A valine on a beta strand lay at the heart of the site, within reach of all three binding loops of the starting nanobody. The target was the quinol monooxygenase YgiN from Thermoactinomycetaceae. All structures here were modeled, and the effects on binding are estimates that no experiment has tested.

Target sequence: MNTHFGMYVKFTSHKGKRDLLVKELLTAAKNLQSIEGCLLYIINSSSSDENTVWVTEVWESPEAHKASLLLEESKAAIERAKNLIISVESIELSTIGGKGL

Starting nanobody: QVQLVESGGGLVQAGGSLRLSCAASGRISISWAMGWFRQAPGKEREFVAAINWILGKTYYADSVKGRFTISRDNAKNTVYLQMNSLKPEDTAVYYCAASGNWKEGDLPESRFDYWGQGTQVTVSS

Numbering runs sequentially along each chain and follows no antibody scheme. Every substitution was made in the binder and compared with the reference, the best design up to that point.

## Trial 1: positions 30 and 104

Isoleucine 30 to valine in CDR1 came with glutamate 104 to arginine in CDR3. Ile30 had rested on target Met7 and Val9, while Glu104 hydrogen-bonded to target His14 and the Ile86 backbone. What the pair did was sharply reduce predicted binding. No reliable pose emerged, leaving the cause open.

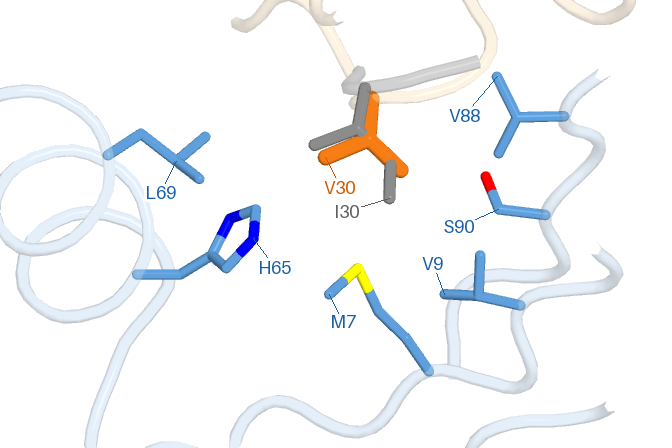
Isoleucine 30 to valine near target Met7 and Val9, with the old side chain gray, the new one orange and target residues blue. These views use one predicted model apiece and draw its polar contacts as dashes; the description keeps to bonds found in a majority of the models.

## Trial 2: positions 31 and 103

Serine 31 to threonine accompanied lysine 103 to proline. Ser31 had lain against target Val88 and Glu89 and hydrogen-bonded to Ser90; Lys103 touched target Ser87. Together they made modeled binding much worse. The binder found no dependable placement. Threonine may have crowded the strand, or proline distorted CDR3.

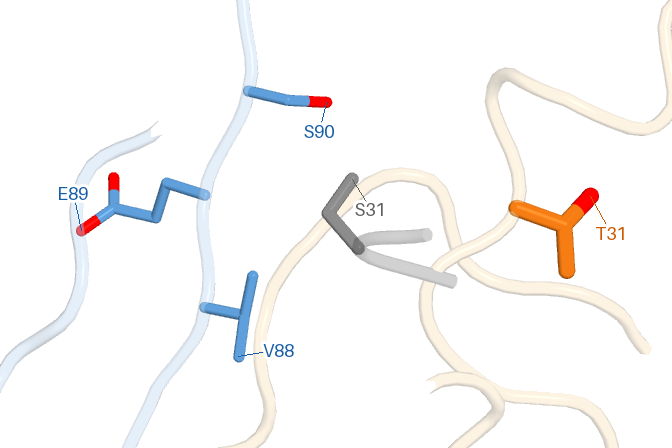
Serine 31 to threonine, overlaid on the earlier pose, beside target Val88, Glu89 and Ser90.

## Trial 3: position 27

Arginine 27 to isoleucine replaced a CDR1 residue that lay on target Phe5 and formed a salt bridge with Glu92. This weakened predicted binding. Ile27 made no lasting contact, and binder Ile30 shifted from target Met7 and Val9 to Phe11. The long, charged arginine probably anchored the loop.

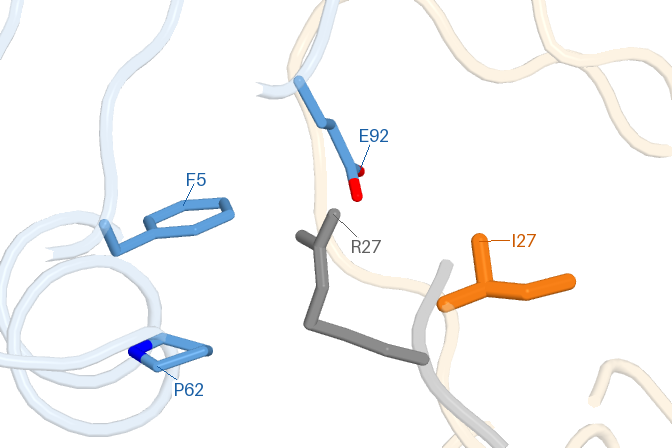
Arginine 27 to isoleucine near target Phe5 and Glu92.

## Trial 4: positions 54 and 57

Isoleucine 54 to leucine and lysine 57 to valine both altered CDR2. Ile54 had touched target Leu69 and Ile78; Lys57 met target Lys82 and hydrogen-bonded to the Ile85 backbone. The pair left expected binding about where it was. Leu54 contacted target Phe11 and Ile78, while Val57 kept Lys82 without the hydrogen bond, so a gain and a loss may have canceled.

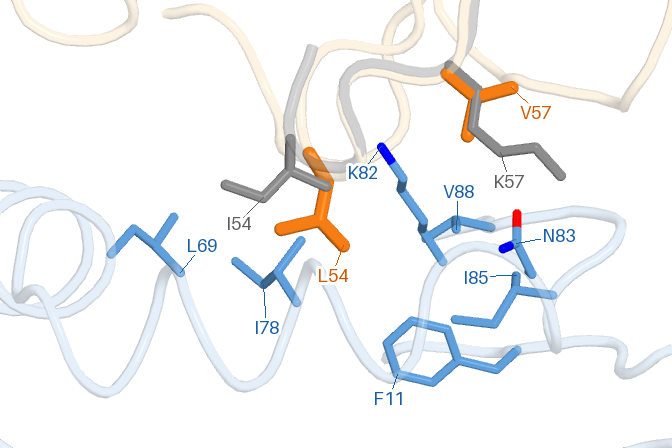
Isoleucine 54 to leucine and lysine 57 to valine among target Phe11, Ile78 and Lys82.

## Trial 5: positions 29 and 54

Serine 29 to alanine removed hydrogen bonds to target Ser90 and Glu92, while isoleucine 54 to leucine again changed the residue on target Leu69 and Ile78. Predicted binding improved, and this became the reference. Ala29 only grazed its former partners, Leu54 settled on target Phe11 and Leu69, and binder Leu55 reached Val88. Better hydrophobic packing was plausible, but neither substitution was tested alone.

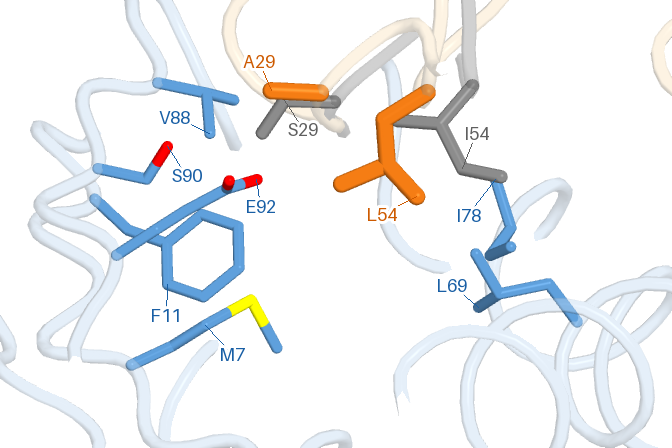
Serine 29 to alanine and isoleucine 54 to leucine, with target Ser90, Glu92, Phe11 and Leu69.

## Trial 6: positions 54 and 101

Leucine 54 to tryptophan enlarged the residue on target Phe11 and Leu69, and asparagine 101 to leucine replaced one that skimmed target Glu89 and Ser90. The combination weakened modeled binding. Trp54 added target Ile78, and Leu101 lay on Glu89. The ring may have fitted awkwardly, or leucine may have suited its acidic neighbor poorly.

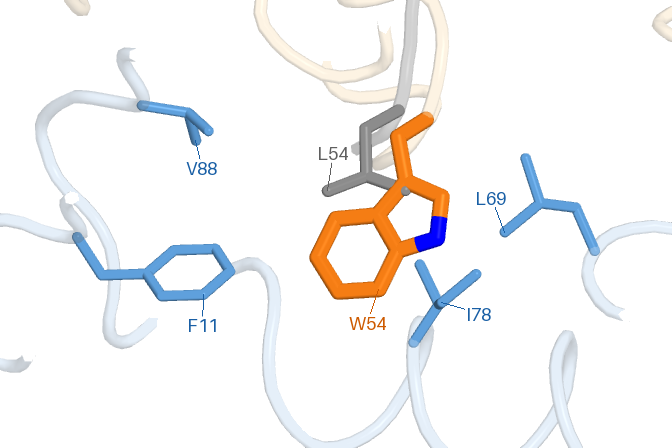
Leucine 54 to tryptophan among target Phe11, Leu69 and Ile78.

## Trial 7: positions 30 and 54

Isoleucine 30 to tyrosine was paired with leucine 54 to isoleucine. The old residues had touched target Val9 and target Phe11 and Leu69, respectively. What followed was a steep fall in predicted binding. Tyr30 held no stable contact, and Ile54 returned to target Leu69 and Ile78. Tyrosine was possibly too bulky, though the reversion may have contributed.

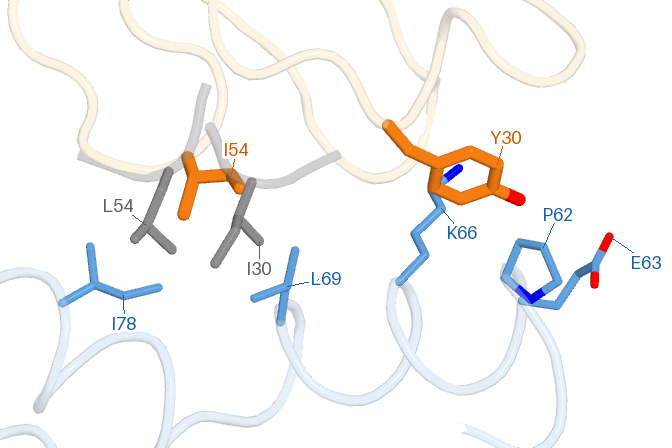
Isoleucine 30 to tyrosine and leucine 54 to isoleucine, with the old binder overlaid on the new pose, near target Lys66, Leu69 and Ile78.

## Trial 8: positions 57 and 103

Lysine 57 to glycine removed the side chain meeting target Lys82 and Ile85, and lysine 103 to proline replaced one brushing target Ser87. Expected binding became far worse, with no trustworthy pose. Proline had now failed alongside different partners, suggesting that it disturbed CDR3, although glycine could also have loosened CDR2.

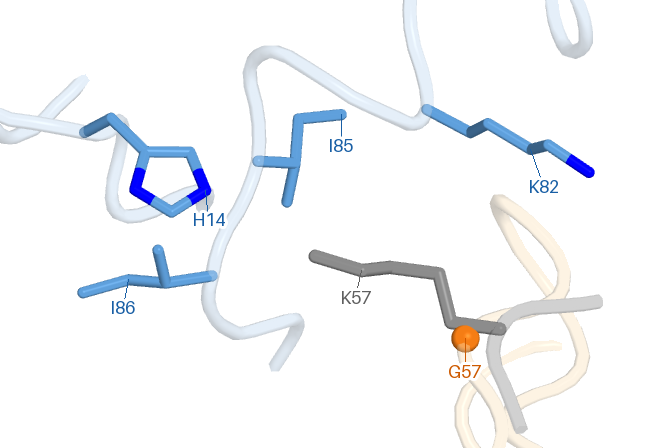
Lysine 57 to glycine, overlaid on the earlier pose, near target Lys82 and Ile85.

## Trial 9: position 52

Asparagine 52 to glutamine lengthened a CDR2 residue that had no consistent target contact. It strengthened predicted binding and was carried into the new reference. Gln52 itself only brushed target Val88, but binder Trp102 gained packing against Ile85, Ile86 and Val88. The benefit was probably indirect, through better seating of that tryptophan.

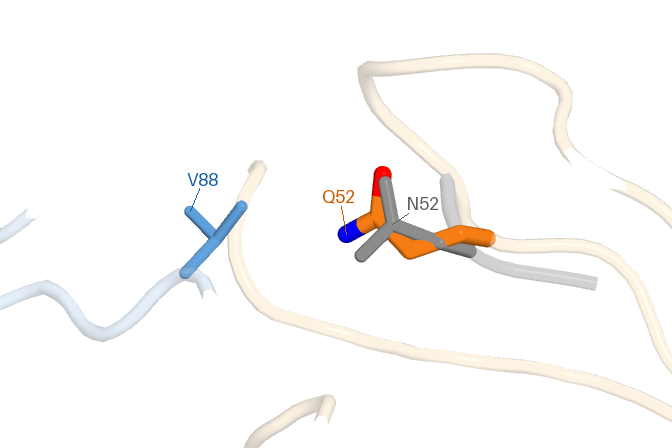
Asparagine 52 to glutamine near target Val88.

## Trial 10: positions 54 and 55

Leucine 54 to isoleucine came with leucine 55 to phenylalanine. Leu54 had covered target Phe11 and Leu69, and Leu55 target Lys82, Ile85 and Val88. What the pair did was greatly reduce modeled binding. Phe55 spread onto target Phe11 and Ile78, Ile54 touched only Ile78, and framework Asn74 and Ala75 lost backbone hydrogen bonds to target Lys66. The reshaped loop may have tilted the binder.

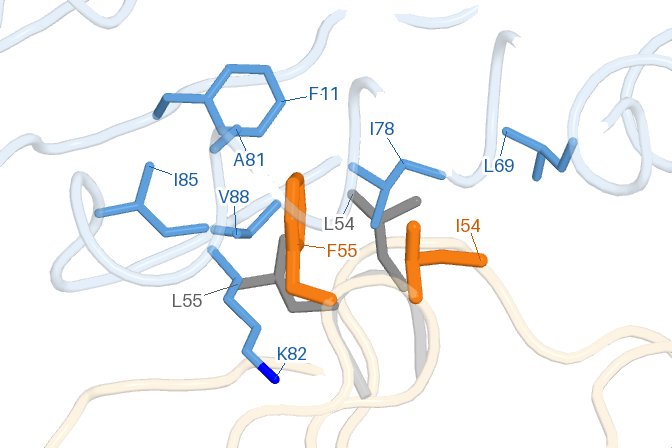
Leucine 54 to isoleucine and leucine 55 to phenylalanine among target Phe11, Ile78 and Ile85.

## Trial 11: position 30

Isoleucine 30 to phenylalanine placed a ring where the binder had touched target Val9. Predicted binding worsened. Phe30 also reached target Met7, His65 and Ser90, but binder Trp102 lost its backbone hydrogen bond with Val88, and Ala75 its bond to Lys66. The extra bulk seemed to pry other contacts apart.

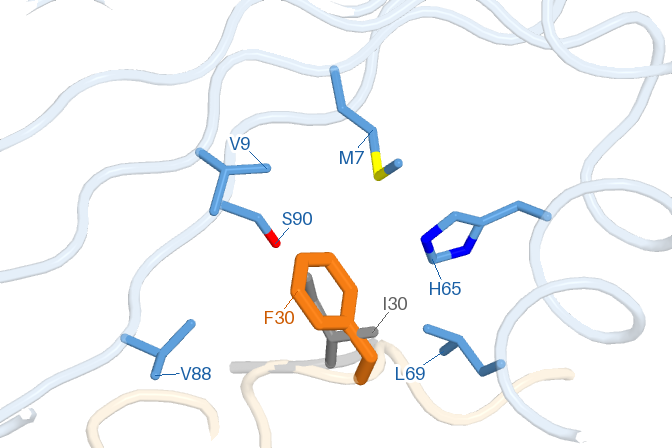
Isoleucine 30 to phenylalanine among target Met7, Val9, His65 and Ser90.

## Trial 12: positions 55 and 103

Leucine 55 to lysine joined lysine 103 to phenylalanine. Leu55 had nestled against target Lys82, Ile85 and Val88, and Lys103 against Ser87. The pair severely weakened expected binding, and no convincing pose remained. A positive charge between hydrophobic residues and target Lys82 was a likely cause, though Phe103 could not be excluded.

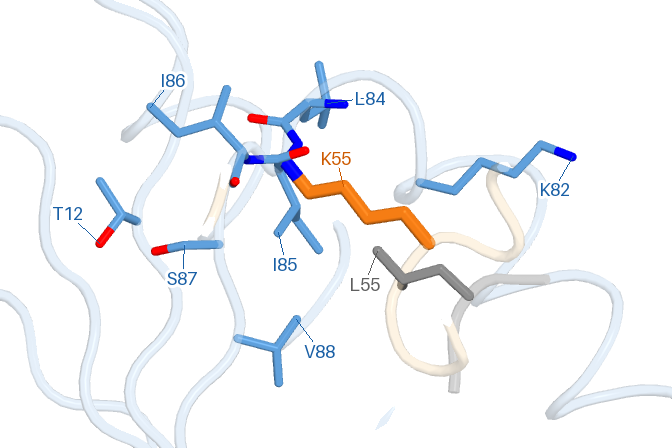
Leucine 55 to lysine, overlaid on the earlier pose, near target Lys82, Ile85 and Val88.

## Trial 13: position 34

Methionine 34 to leucine changed a CDR1 residue with no regular target contact. It did little to predicted binding, and the reference stood. Leu34 also stayed clear of the target, which probably explained the tolerance, although hydrogen bonds shifted elsewhere.

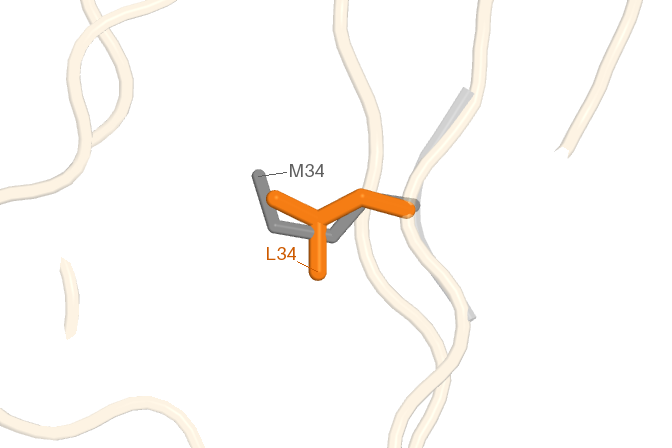
Methionine 34 to leucine, with no target residue close enough to draw.

## Trial 14: position 52

Glutamine 52 to isoleucine altered the residue brushing target Val88. Modeled binding declined. Ile52 made the same faint contact, but binder Lys57 slipped off target Lys82, Trp102 left Ile85, and Ala75 lost its bond to Lys66. Glutamine's length and polarity may have supported the surrounding loops.

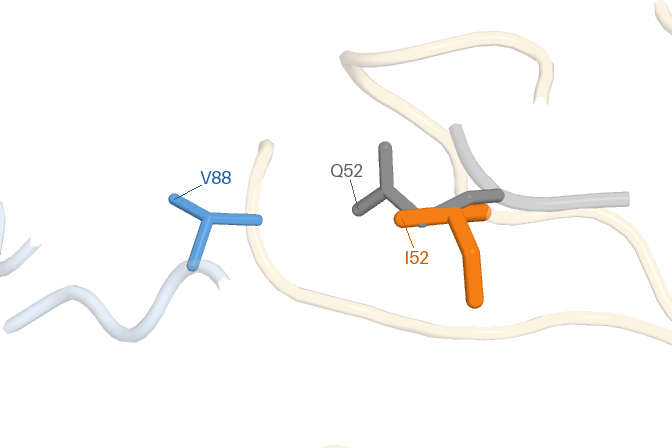
Glutamine 52 to isoleucine near target Val88.

## Trial 15: position 30

Isoleucine 30 to valine, now alone, shortened the side chain on target Val9. Predicted binding stayed much the same, and the substitution was not kept. Val30 preserved the contact. This pointed to Arg104 as the trouble in the first trial, although the reference had since changed.

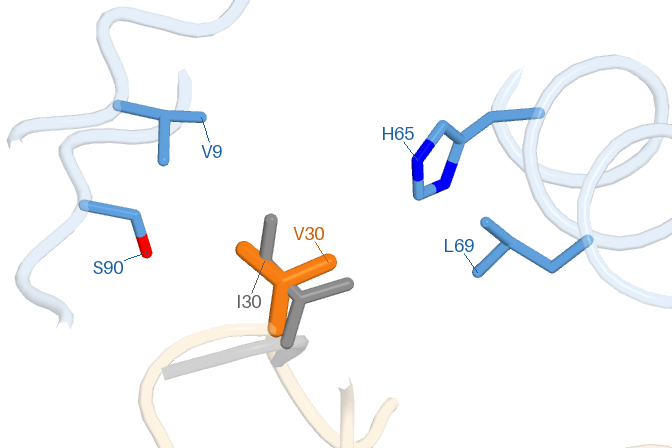
Isoleucine 30 to valine beside target Val9.

## Trial 16: position 103

Lysine 103 to threonine removed a charge next to target Ser87. What it did was leave expected binding essentially unchanged, so lysine stayed. Thr103 skimmed target Ile86 and Ser87, binder Trp102 gained a backbone hydrogen bond to Ser87, and Leu54 left Leu69. The charge appeared dispensable.

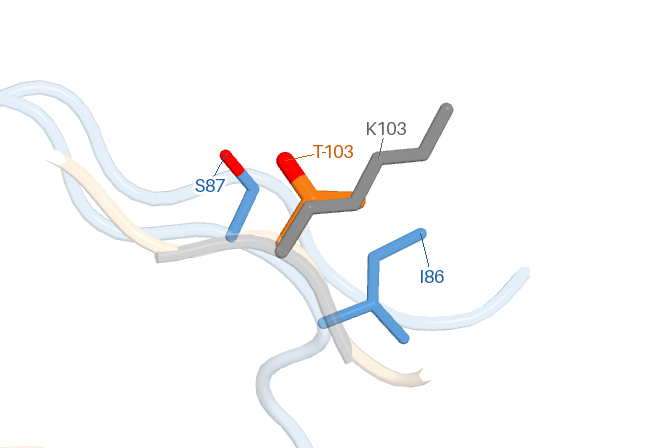
Lysine 103 to threonine beside target Ile86 and Ser87.

## Trial 17: positions 52 and 103

Glutamine 52 to isoleucine was combined with lysine 103 to methionine, at residues near target Val88 and Ser87, respectively. Predicted binding dropped heavily. Both kept those contacts, but binder Leu54 lost target Leu69, and Lys57 lost Lys82. Ile52 had cost less alone, so methionine may have added to the penalty, for reasons its contacts did not reveal.

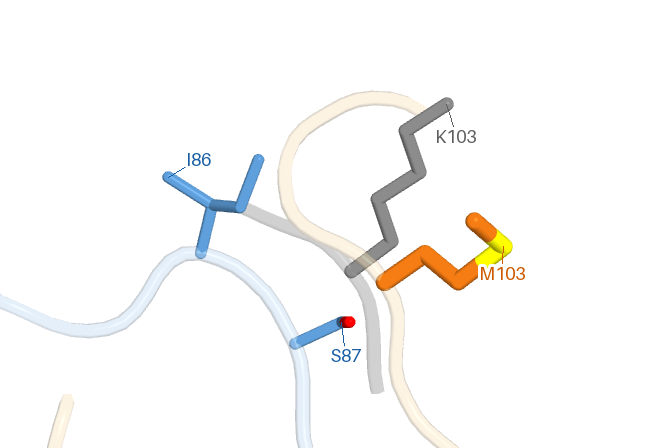
Lysine 103 to methionine beside target Ile86 and Ser87.

## Trial 18: position 31

Serine 31 to valine removed the hydroxyl from a residue that lay on target Val88 and Glu89 and hydrogen-bonded to Ser90. This greatly weakened modeled binding, leaving no credible pose. Together with the threonine variant, it suggested too little room for a branched side chain; the lost hydroxyl may also have mattered.

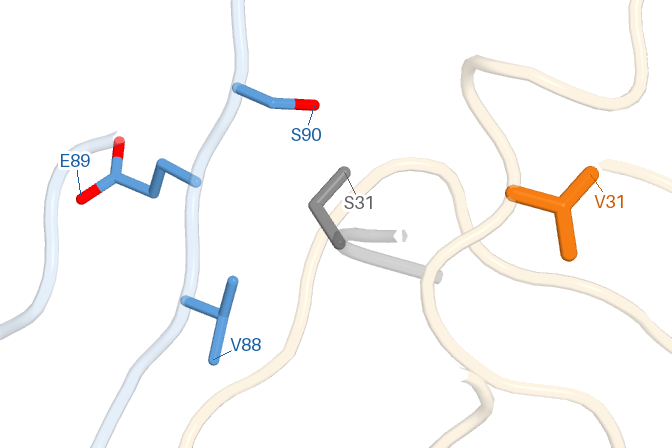
Serine 31 to valine, overlaid on the earlier pose, beside target Val88, Glu89 and Ser90.

## The final design and what the target favored

The best design came from trial 9 and carried serine 29 to alanine, asparagine 52 to glutamine and isoleucine 54 to leucine. Its interface was modeled with confidence, and its predicted binding was far better than at the start.

Final nanobody: QVQLVESGGGLVQAGGSLRLSCAASGRIAISWAMGWFRQAPGKEREFVAAIQWLLGKTYYADSVKGRFTISRDNAKNTVYLQMNSLKPEDTAVYYCAASGNWKEGDLPESRFDYWGQGTQVTVSS

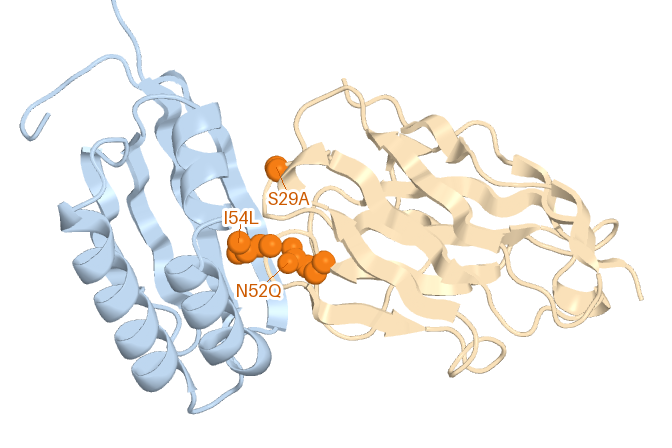
The final complex, with the target pale blue, the binder pale orange and side chains that differ from the start as orange spheres.

The predictions favored a binder fitted closely along the target strand around Val88. Binder Trp102 and Glu104 paired with its backbone, though tryptophan was never varied, and a small serine at 31 hydrogen-bonded to target Ser90. Arginine suited position 27, opposite target Phe5 and Glu92, and framework residues braced the binder against target Lys66.

The hydrophobic surface was best served by modest aliphatic side chains: isoleucine or valine at binder position 30 on target Val9, and leucines at 54 and 55 on target Phe11, Leu69, Ile85 and Val88. Glutamine was preferred at 52, while 103 accepted lysine or threonine.

The predictions argued against phenylalanine at 30, isoleucine at 27 or 52, and valine at 31. On evidence from paired substitutions only, they also discouraged tyrosine at 30, threonine at 31, aromatics at 54 or 55, lysine at 55, proline or large hydrophobic residues at 103, and arginine at 104.